A nanobody against a BlaI/MecI/CopY family transcriptional regulator

The site on this BlaI/MecI/CopY family transcriptional regulator mixes charged side chains, nonpolar ones and exposed backbone across helices, strands and loops. A binder has to cover the nonpolar parts while compensating any polar group it cuts off from water. All structures and binding outcomes here are computed, not measured.

Target sequence: MAQNQEISGAELTVMKALWQGNCPMKVQDVCDALSGSKWKYKTVATLLLRLEEKGAVICQKDGRTNCYTPVLDKEEYTKAQTKNFVQKLYNGSAKALAVSLFQSDDMTKDDIEEIRRLFDL

Starting nanobody: QVQLVESGGGLVQAGGSLRLSCAASRRNLGPFIIAWFRQAPGKEREFVAKINWNDGSTTYGDSVKGRFTISRDNAEYLVYLQMDSLKPEDTAVYYCAAGSALSTSSSVRNFPYWGQGTQVTVSS

Folding the sequences together gives this model.
């Protein structure tokens, strides 16, 4: 995949707001959803324009106002990014990633037992 | 806001050929993948072919490789599906779909925009 076809971290933050929100969303609606990030209106508008240029969102006019709807599906994007991560850092081994996750300091015994029950292990 | 209209469906004899067209309402297709799917009665929609509008790269479903060709006309904002060596099992409603070029998935989930479909019937 070409480098200019990737979503930046800032752009992904905006995408997450769109995936969680009631689309179509105005720029201000996205800003309100990101109030904890304290990004200014112009910054959010710029990120939405970049996302539109990349095909992640589509812009529709509601009167004089630009409204945005995601085109990029969250589940499909997440699967693709996980696959790329496994390929680059774990030599394509999903097993190696799973082992690494279970050995993580963030994984409790309760978490591991819950996963065992989900998968009948 | 991406409106898609298919045309070119019809009845054709086995071994024959047919060309489908998909007209898109949007003028900037650069960040989009345009795809063809098909649905036979009682079955789920099956991926047929897709084209990245910007670089022209193509992907085909296994059942149609070597028989079907997807192409585009940049100036007229059209996507074609040339179907050669048609078989009765190619009988289906054919749909044009559009989705983000940021995903290489051929899953129906990657395509939020769909046309109404055009019937292709291949007789023995």
């Amino acid at each position: 995949m070409a480098q200019n076809q990737e979503i930046s971290g800032a752009e992904l933050t905006v995408m997450k707001a769109l995936w969680q929100g009631n689309c179509p969303m105005k720029v201000q609606d996205v800003c309100d959803a990101l109030s904890g990030s304290k990004w200014k209106y112009k910054t959010v508008a710029t990120l939405l324009l970049r996302l539109e240029e990349k095909g992640a969102v589509i812009c529709q006019k509601d009167g004089r106002t630009n409204c945005y709807t995601p085109v990029l599906d969250k589940e499909e994007y997440t699967k693709a990014q996980t696959k790329n991560f496994v390929q680059k850092l774990y030599n394509g081994s999903a097993k190696a990633l799973a082992v690494s996750l279970f050995q993580s300091d963030d994984m409790t015994k309760d978490d591991i037992e819950e996963i065992r029950r989900l998968f009948d292990l | 806001q991406v409106q898609l209209v298919e045309s070119g469906g019809g009845l054709v004899q086995a071994g024959g050929s047919l060309r489908l067209s998909c007209a898109a309402s949007r003028r900037n297709l650069g960040p989009f993948i345009i795809a063809w799917f098909r649905q036979a009665p009682g079955k789920e929609r099956e991926f047929v072919a897709k084209i990245n509008w910007n670089d022209g790269s193509t992907t085909y479903g296994d059942s149609v490789k070597g028989r079907f060709t997807i192409s585009r006309d940049n100036a007229e904002y059209l996507v074609y599906l040339q179907m050669d060596s048609l078989k009765p099992e190619d009988t289906a409603v054919y749909y044009c779909a559009a989705g983000s070029a940021l995903s290489t998935s051929s899953s129906v989930r990657n395509f939020p925009y769909w046309g109404q479909g055009t019937q292709v019937t291949v007789s023995s």

Numbering runs sequentially along each chain and follows no antibody scheme. The starting nanobody is the first lead, and each design modifies the current lead. Its CDR1 lies against target E52, K54, G55 and I58, while CDR3 covers target I7, A56, V71 and L72 and reaches the acidic D73, E75 and E76.

The first design changes F to V at position 32 and S to W at position 107, and predicted binding is greatly reduced. Binder F32 only grazes target V71 in the lead, as binder S107 does target E76. The variant cannot be placed reliably, and such light contacts do not explain why.

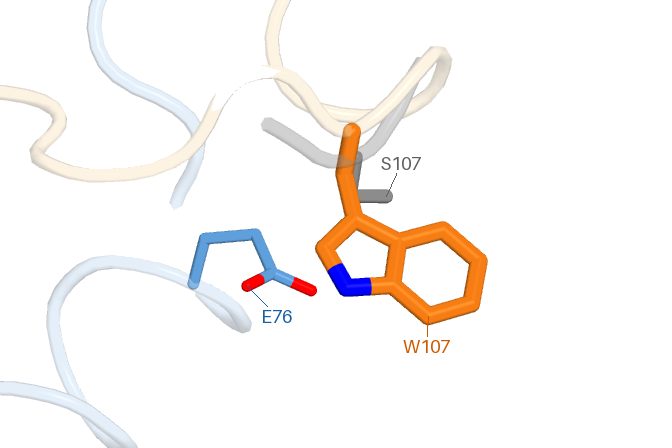
S to W at position 107 near target E76, with the old side chain gray, the new one orange and target residues blue. These views use one predicted model apiece and draw its polar contacts as dashes; some don't hold up in repeat predictions, and the text doesn't count them.

With L to Y at position 102 and Y to H at position 113, the design comes out far behind in the prediction. Binder L102 nestles among target Q5, I7, K54, A56 and L72, and binder Y113 rests on target V71. No dependable binding mode remains. Tyrosine may overfill the leucine's niche, but either change could be responsible.

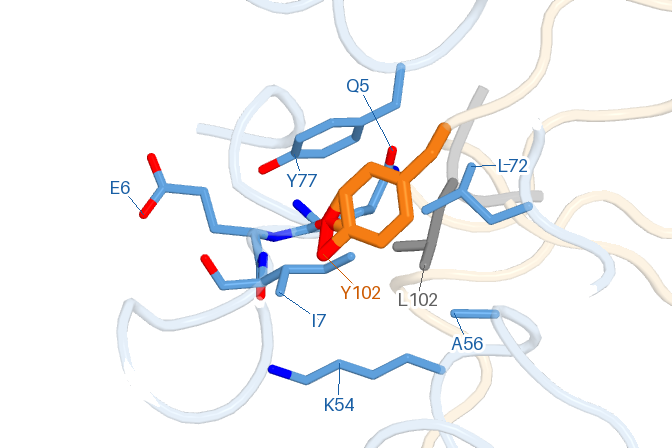
L to Y at position 102 among target Q5, I7, K54, A56 and L72.

Changing P to S at position 31 and S to K at position 107 reduces predicted binding. Binder S31 keeps the proline's contact with target K54 but loses G55, while binder K107 still only brushes target E76. The nanobody shifts: its R26 leaves target I58, and its S100 hydrogen bond moves from the target's G55 backbone to that of K54. Losing proline's rigidity may contribute.

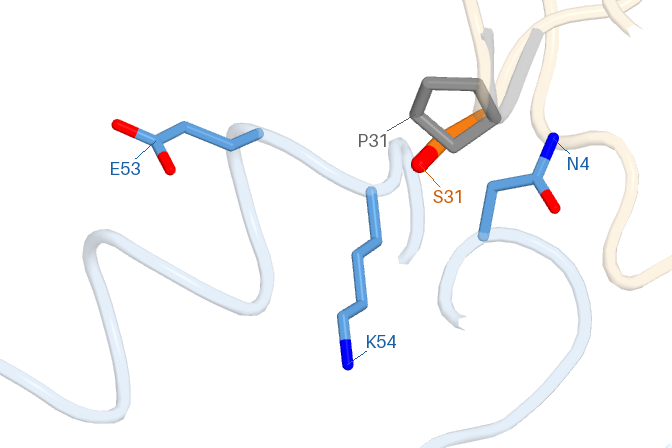
P to S at position 31 near target N4, E53 and K54, with the old binder laid onto the new pose.

A design with S to D at position 100 and R to K at position 109 is much less likely to bind, by the model. In the lead, binder S100 hydrogen-bonds to the target's G55 backbone and lies against V71 and L72, while binder R109 forms salt bridges with target D73 and E75. The variant's placement is uncertain, possibly because burying aspartate's charge is costly.

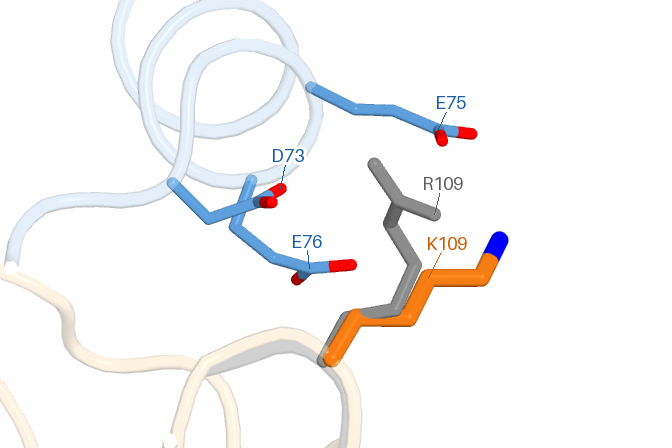
R to K at position 109, overlaid on the lead's pose, with target D73, E75 and E76.

After S to R at position 100 and Y to D at position 113, the modelled interface deteriorates severely. Both original residues touch target V71, so charges now replace neutral groups beside a nonpolar side chain. That may be why no convincing complex emerges.

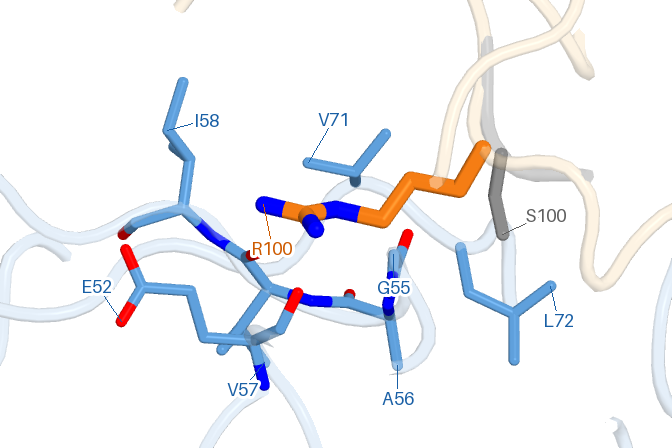
S to R at position 100, overlaid on the lead's pose, with target G55, V71 and L72.

R to Y at position 109, on its own, sharply reduces predicted binding. The arginine lies along target D73, E75 and E76, pairing with the first two, and the tyrosine variant has no trustworthy placement. A rigid, neutral ring probably suits this acidic patch less than a flexible cation.

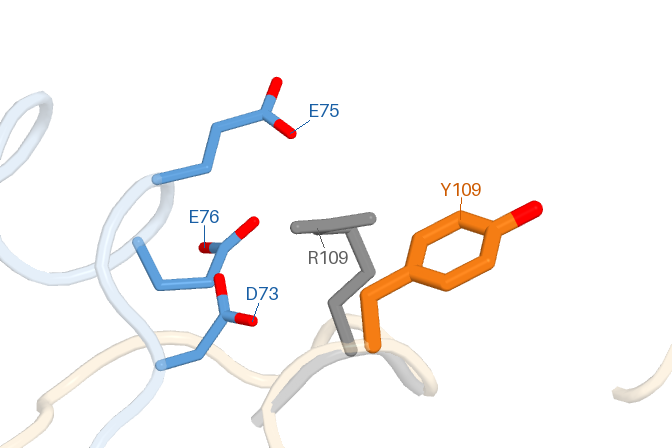
R to Y at position 109, overlaid on the lead's pose, with target D73, E75 and E76.

R to K at position 109 alone leaves predicted binding essentially unchanged, and the current lead stays. Lysine loses target D73 but keeps the salt bridge to E75 and the contact with E76. Positive charge seems to be enough here, which points to the aspartate at binder position 100 as the problem in the earlier pair.

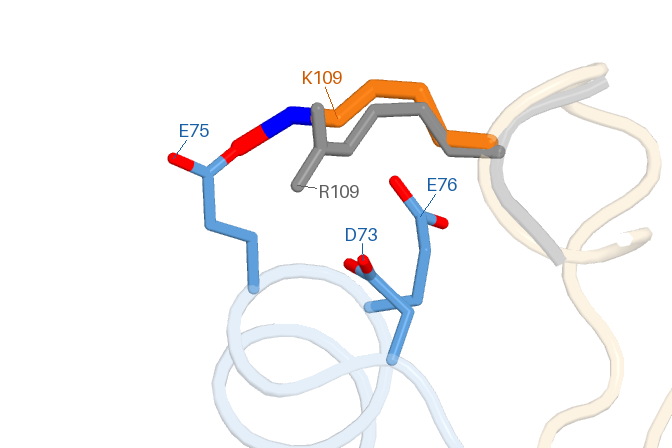
R to K at position 109 beside target D73, E75 and E76.

S to L at position 100 puts the design far behind in the prediction. Leucine has no hydroxyl to offer the target's G55 backbone and needs more room beside V71 and L72. The model settles on no clear arrangement, suggesting that nonpolar neighbours alone do not make a site suitable for leucine.

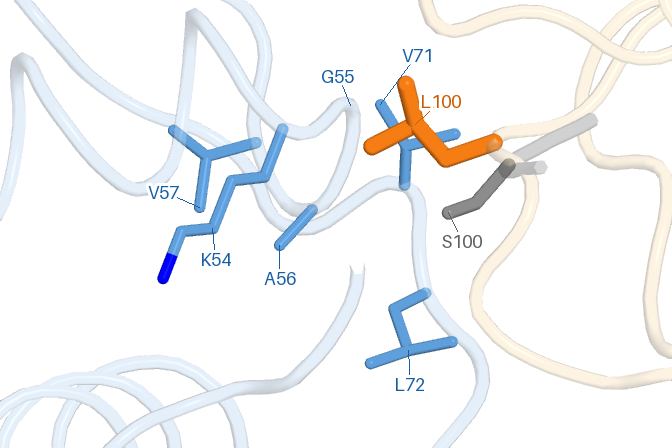
S to L at position 100, overlaid on the lead's pose, with target G55, A56, V71 and L72.

With S to Y at position 100, predicted binding is greatly reduced. Tyrosine retains a hydroxyl, but its ring probably carries it too far out to reproduce serine's bond to target G55. There is no reliable complex in which to check this.

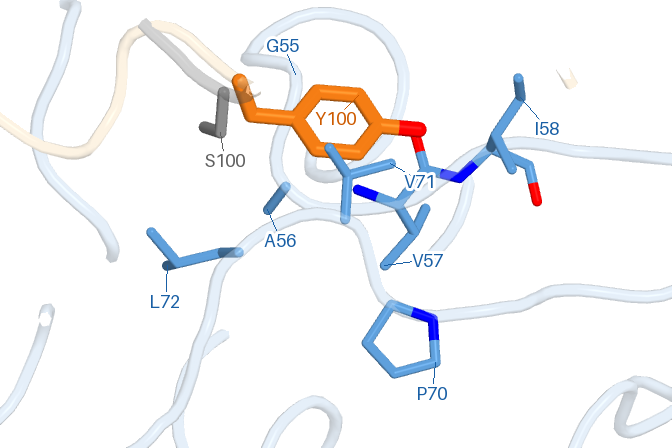
S to Y at position 100, overlaid on the lead's pose, with target G55, I58, V71 and L72.

S to L at position 103 improves predicted binding, and this design becomes the current lead. Serine hardly reaches target L72 and E76, whereas leucine sits against both and against Y77. Binder F32 also settles onto target V71. The added nonpolar burial apparently outweighs the loss of binder P31's contact with target K54, binder S100's with target V71, and binder S105's hydrogen bond to target E76.

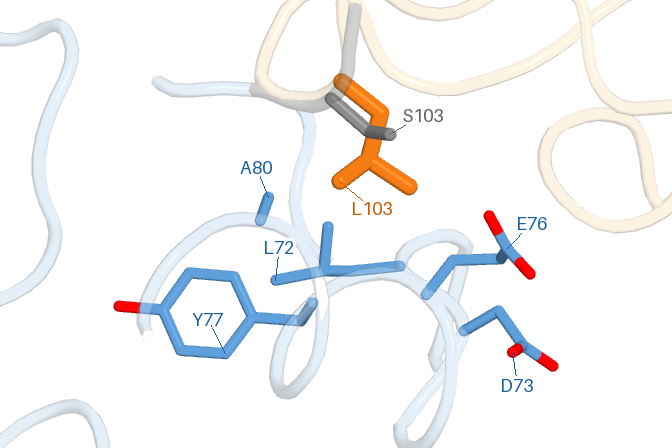
S to L at position 103 beside target L72, E76 and Y77.

With L to S at position 29 and N to T at position 110, the design comes out behind in the prediction. Binder L29 has no steady partner, and serine there only skims target E52; binder position 110 touches target E76 either way. Elsewhere, binder R26 loses target E52 and I58, and binder R109 its salt bridge to target D73. New contacts from binder Q1, V2 and R27 to the target's I58–Q60 strand seem not to compensate.

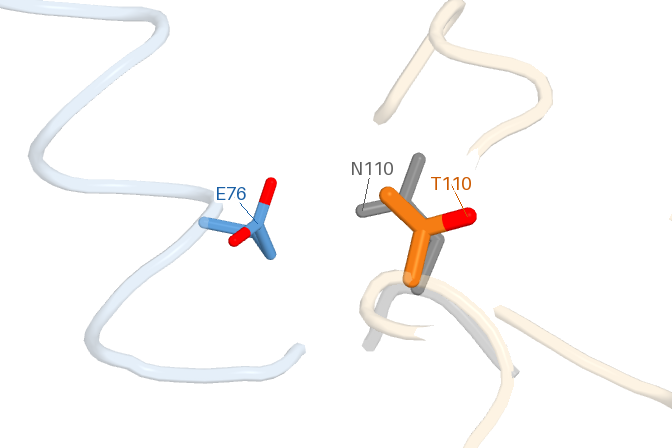
N to T at position 110 beside target E76.

L to Y at position 103 makes the nanobody far less likely to bind, by the model. Leucine's fit against target L72, E76 and Y77 gives way to an uncertain placement. Since leucine also beats serine, this spot appears to favor a medium-sized aliphatic group over a long, polar-tipped ring.

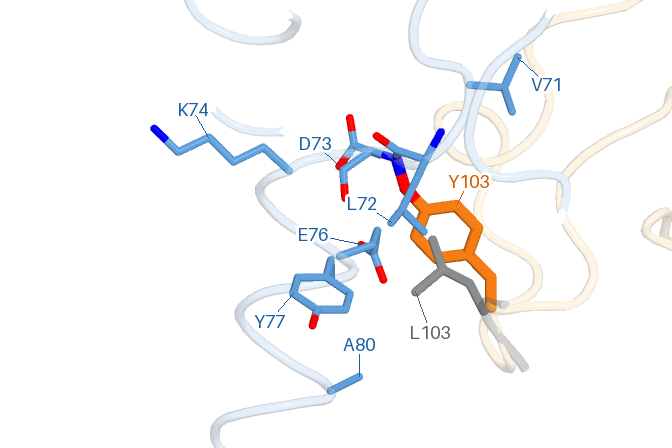
L to Y at position 103 among target L72, E76, Y77 and A80.

Changing N to R at position 54 and R to K at position 109 improves the modelled interface, and both changes carry forward. In CDR2, binder R54 hydrogen-bonds to the backbone of target E53, where asparagine has no lasting contact. Binder K109 still touches target E76, but gives up arginine's salt bridges to D73, E75 and E76 and sits near the like-charged target K79. The lysine change alone was neutral earlier, so binder R54 is the likelier source of the gain, though it is not tested separately.

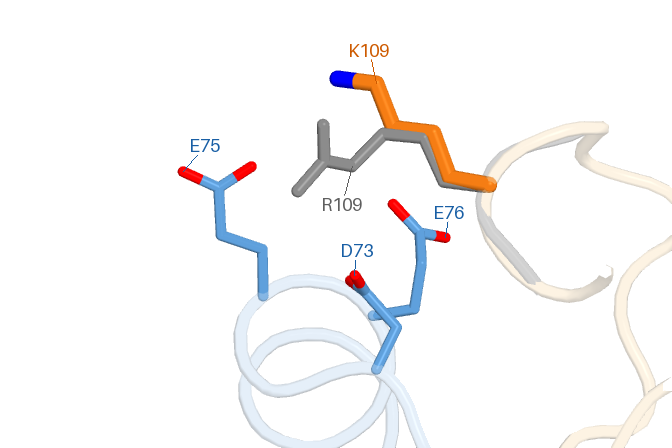
R to K at position 109 with target D73, E75 and E76.

A design with R to Y at position 26 and P to G at position 31 comes out ahead in the prediction and becomes the current lead. Tyrosine replaces the salt bridge to target E52 with a hydrogen bond, stays against I58 and also bonds to the backbone of C59. Glycine trades proline's packing on target K54 and G55 for glancing contact. Binder Q1 and N28 gain hydrogen bonds to target Q60 and E52 respectively, and binder F32 meets target G55. CDR1 may be seating more closely, but the two changes cannot be credited separately.

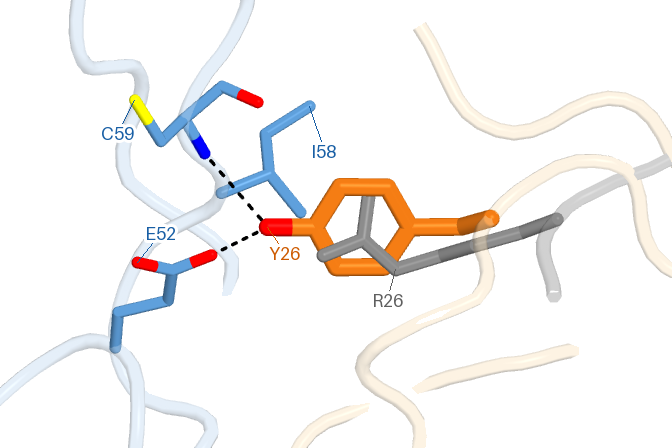
R to Y at position 26 beside target E52, I58 and C59.

S to Q at position 100 with L to W at position 102 strongly reduces predicted binding. In the lead, the serine engages target G55 and L72, and the leucine fits among target Q5, E6, I7, A56 and L72. Both replacements are larger, so crowding could explain why no credible complex is found.

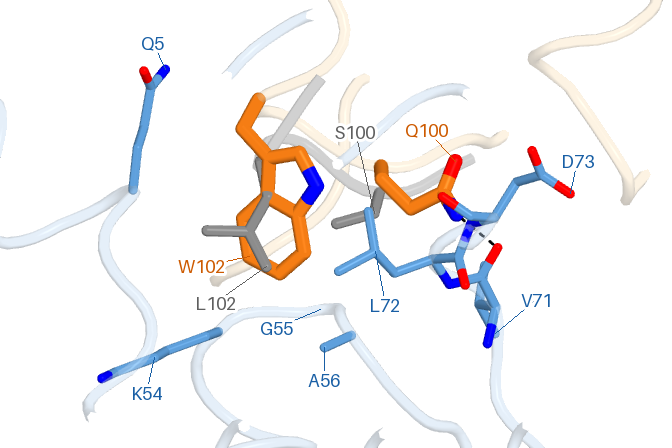
L to W at position 102 and S to Q at position 100 with target Q5, G55, A56 and L72.

On changing G to Q at position 31 and S to L at position 100, the modelled interface deteriorates drastically. Binder G31 only skirts target E53, K54 and G55, while binder S100 bonds to target G55. The variant's position is unresolved, as with leucine alone earlier, so the glutamine's effect is unknown.

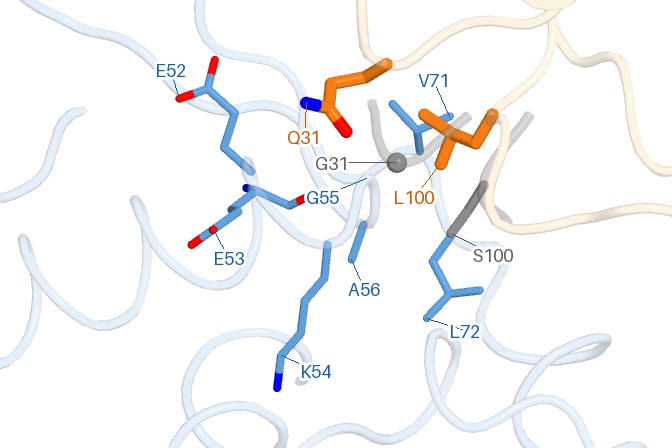
S to L at position 100 and G to Q at position 31, overlaid on the lead's pose, with target E53, K54, G55 and L72.

F to S at position 32 and S to G at position 57 leave the design far behind in the prediction. The phenylalanine spans target G55, I58 and V71, whereas serine scarcely reaches I58. Binder position 57 loses only a faint contact with target A2. The nanobody shifts, gaining some contacts but losing its Y26 hydrogen bonds to target E52 and C59. The missing ring is the more plausible cause, though it is not isolated.

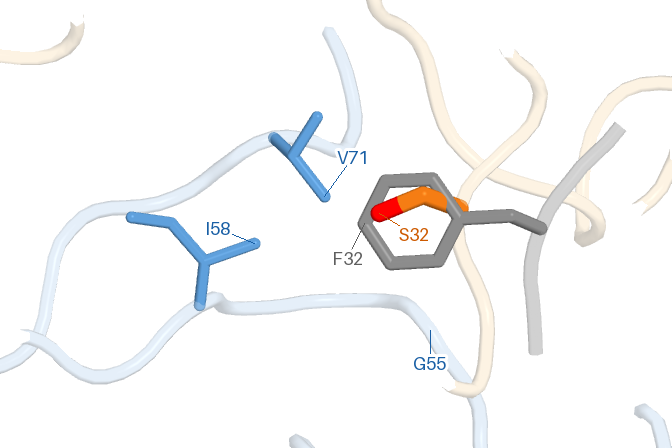
F to S at position 32 beside target G55, I58 and V71.

The best design overall carries R to Y at position 26, P to G at 31, N to R at 54, S to L at 103 and R to K at 109. It comes out far ahead of the start in the prediction, with a confidently modelled interface.

Final nanobody: QVQLVESGGGLVQAGGSLRLSCAASYRNLGGFIIAWFRQAPGKEREFVAKINWRDGSTTYGDSVKGRFTISRDNAEYLVYLQMDSLKPEDTAVYYCAAGSALLTSSSVKNFPYWGQGTQVTVSS

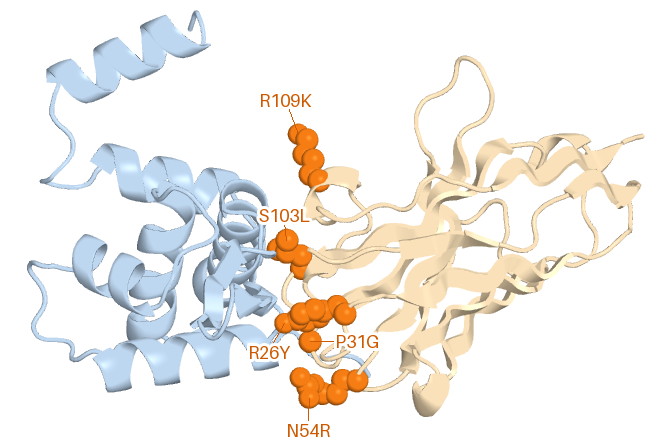
The whole final complex, with the target pale blue, the binder pale orange and side chains that differ from the start as orange spheres.

The predictions favor a closely fitted CDR3: serine at position 100 bonding to the target's G55 backbone, leucines at 102 and 103 around target L72, and binder P112 and Y113 on target V71. In CDR1 they favor phenylalanine at 32 over target G55, I58 and V71, and tyrosine at 26, together with glycine at 31, for hydrogen bonds around target E52 and C59. Arginine at binder position 54 reaches the target's E53 backbone, and position 109 accepts arginine or lysine beside the acidic patch. By the model, the things to avoid are larger or charged residues at 100, tyrosine at 103 or 109 and, on the weaker evidence of paired changes, aromatic bulk at 102 or a small side chain at 32.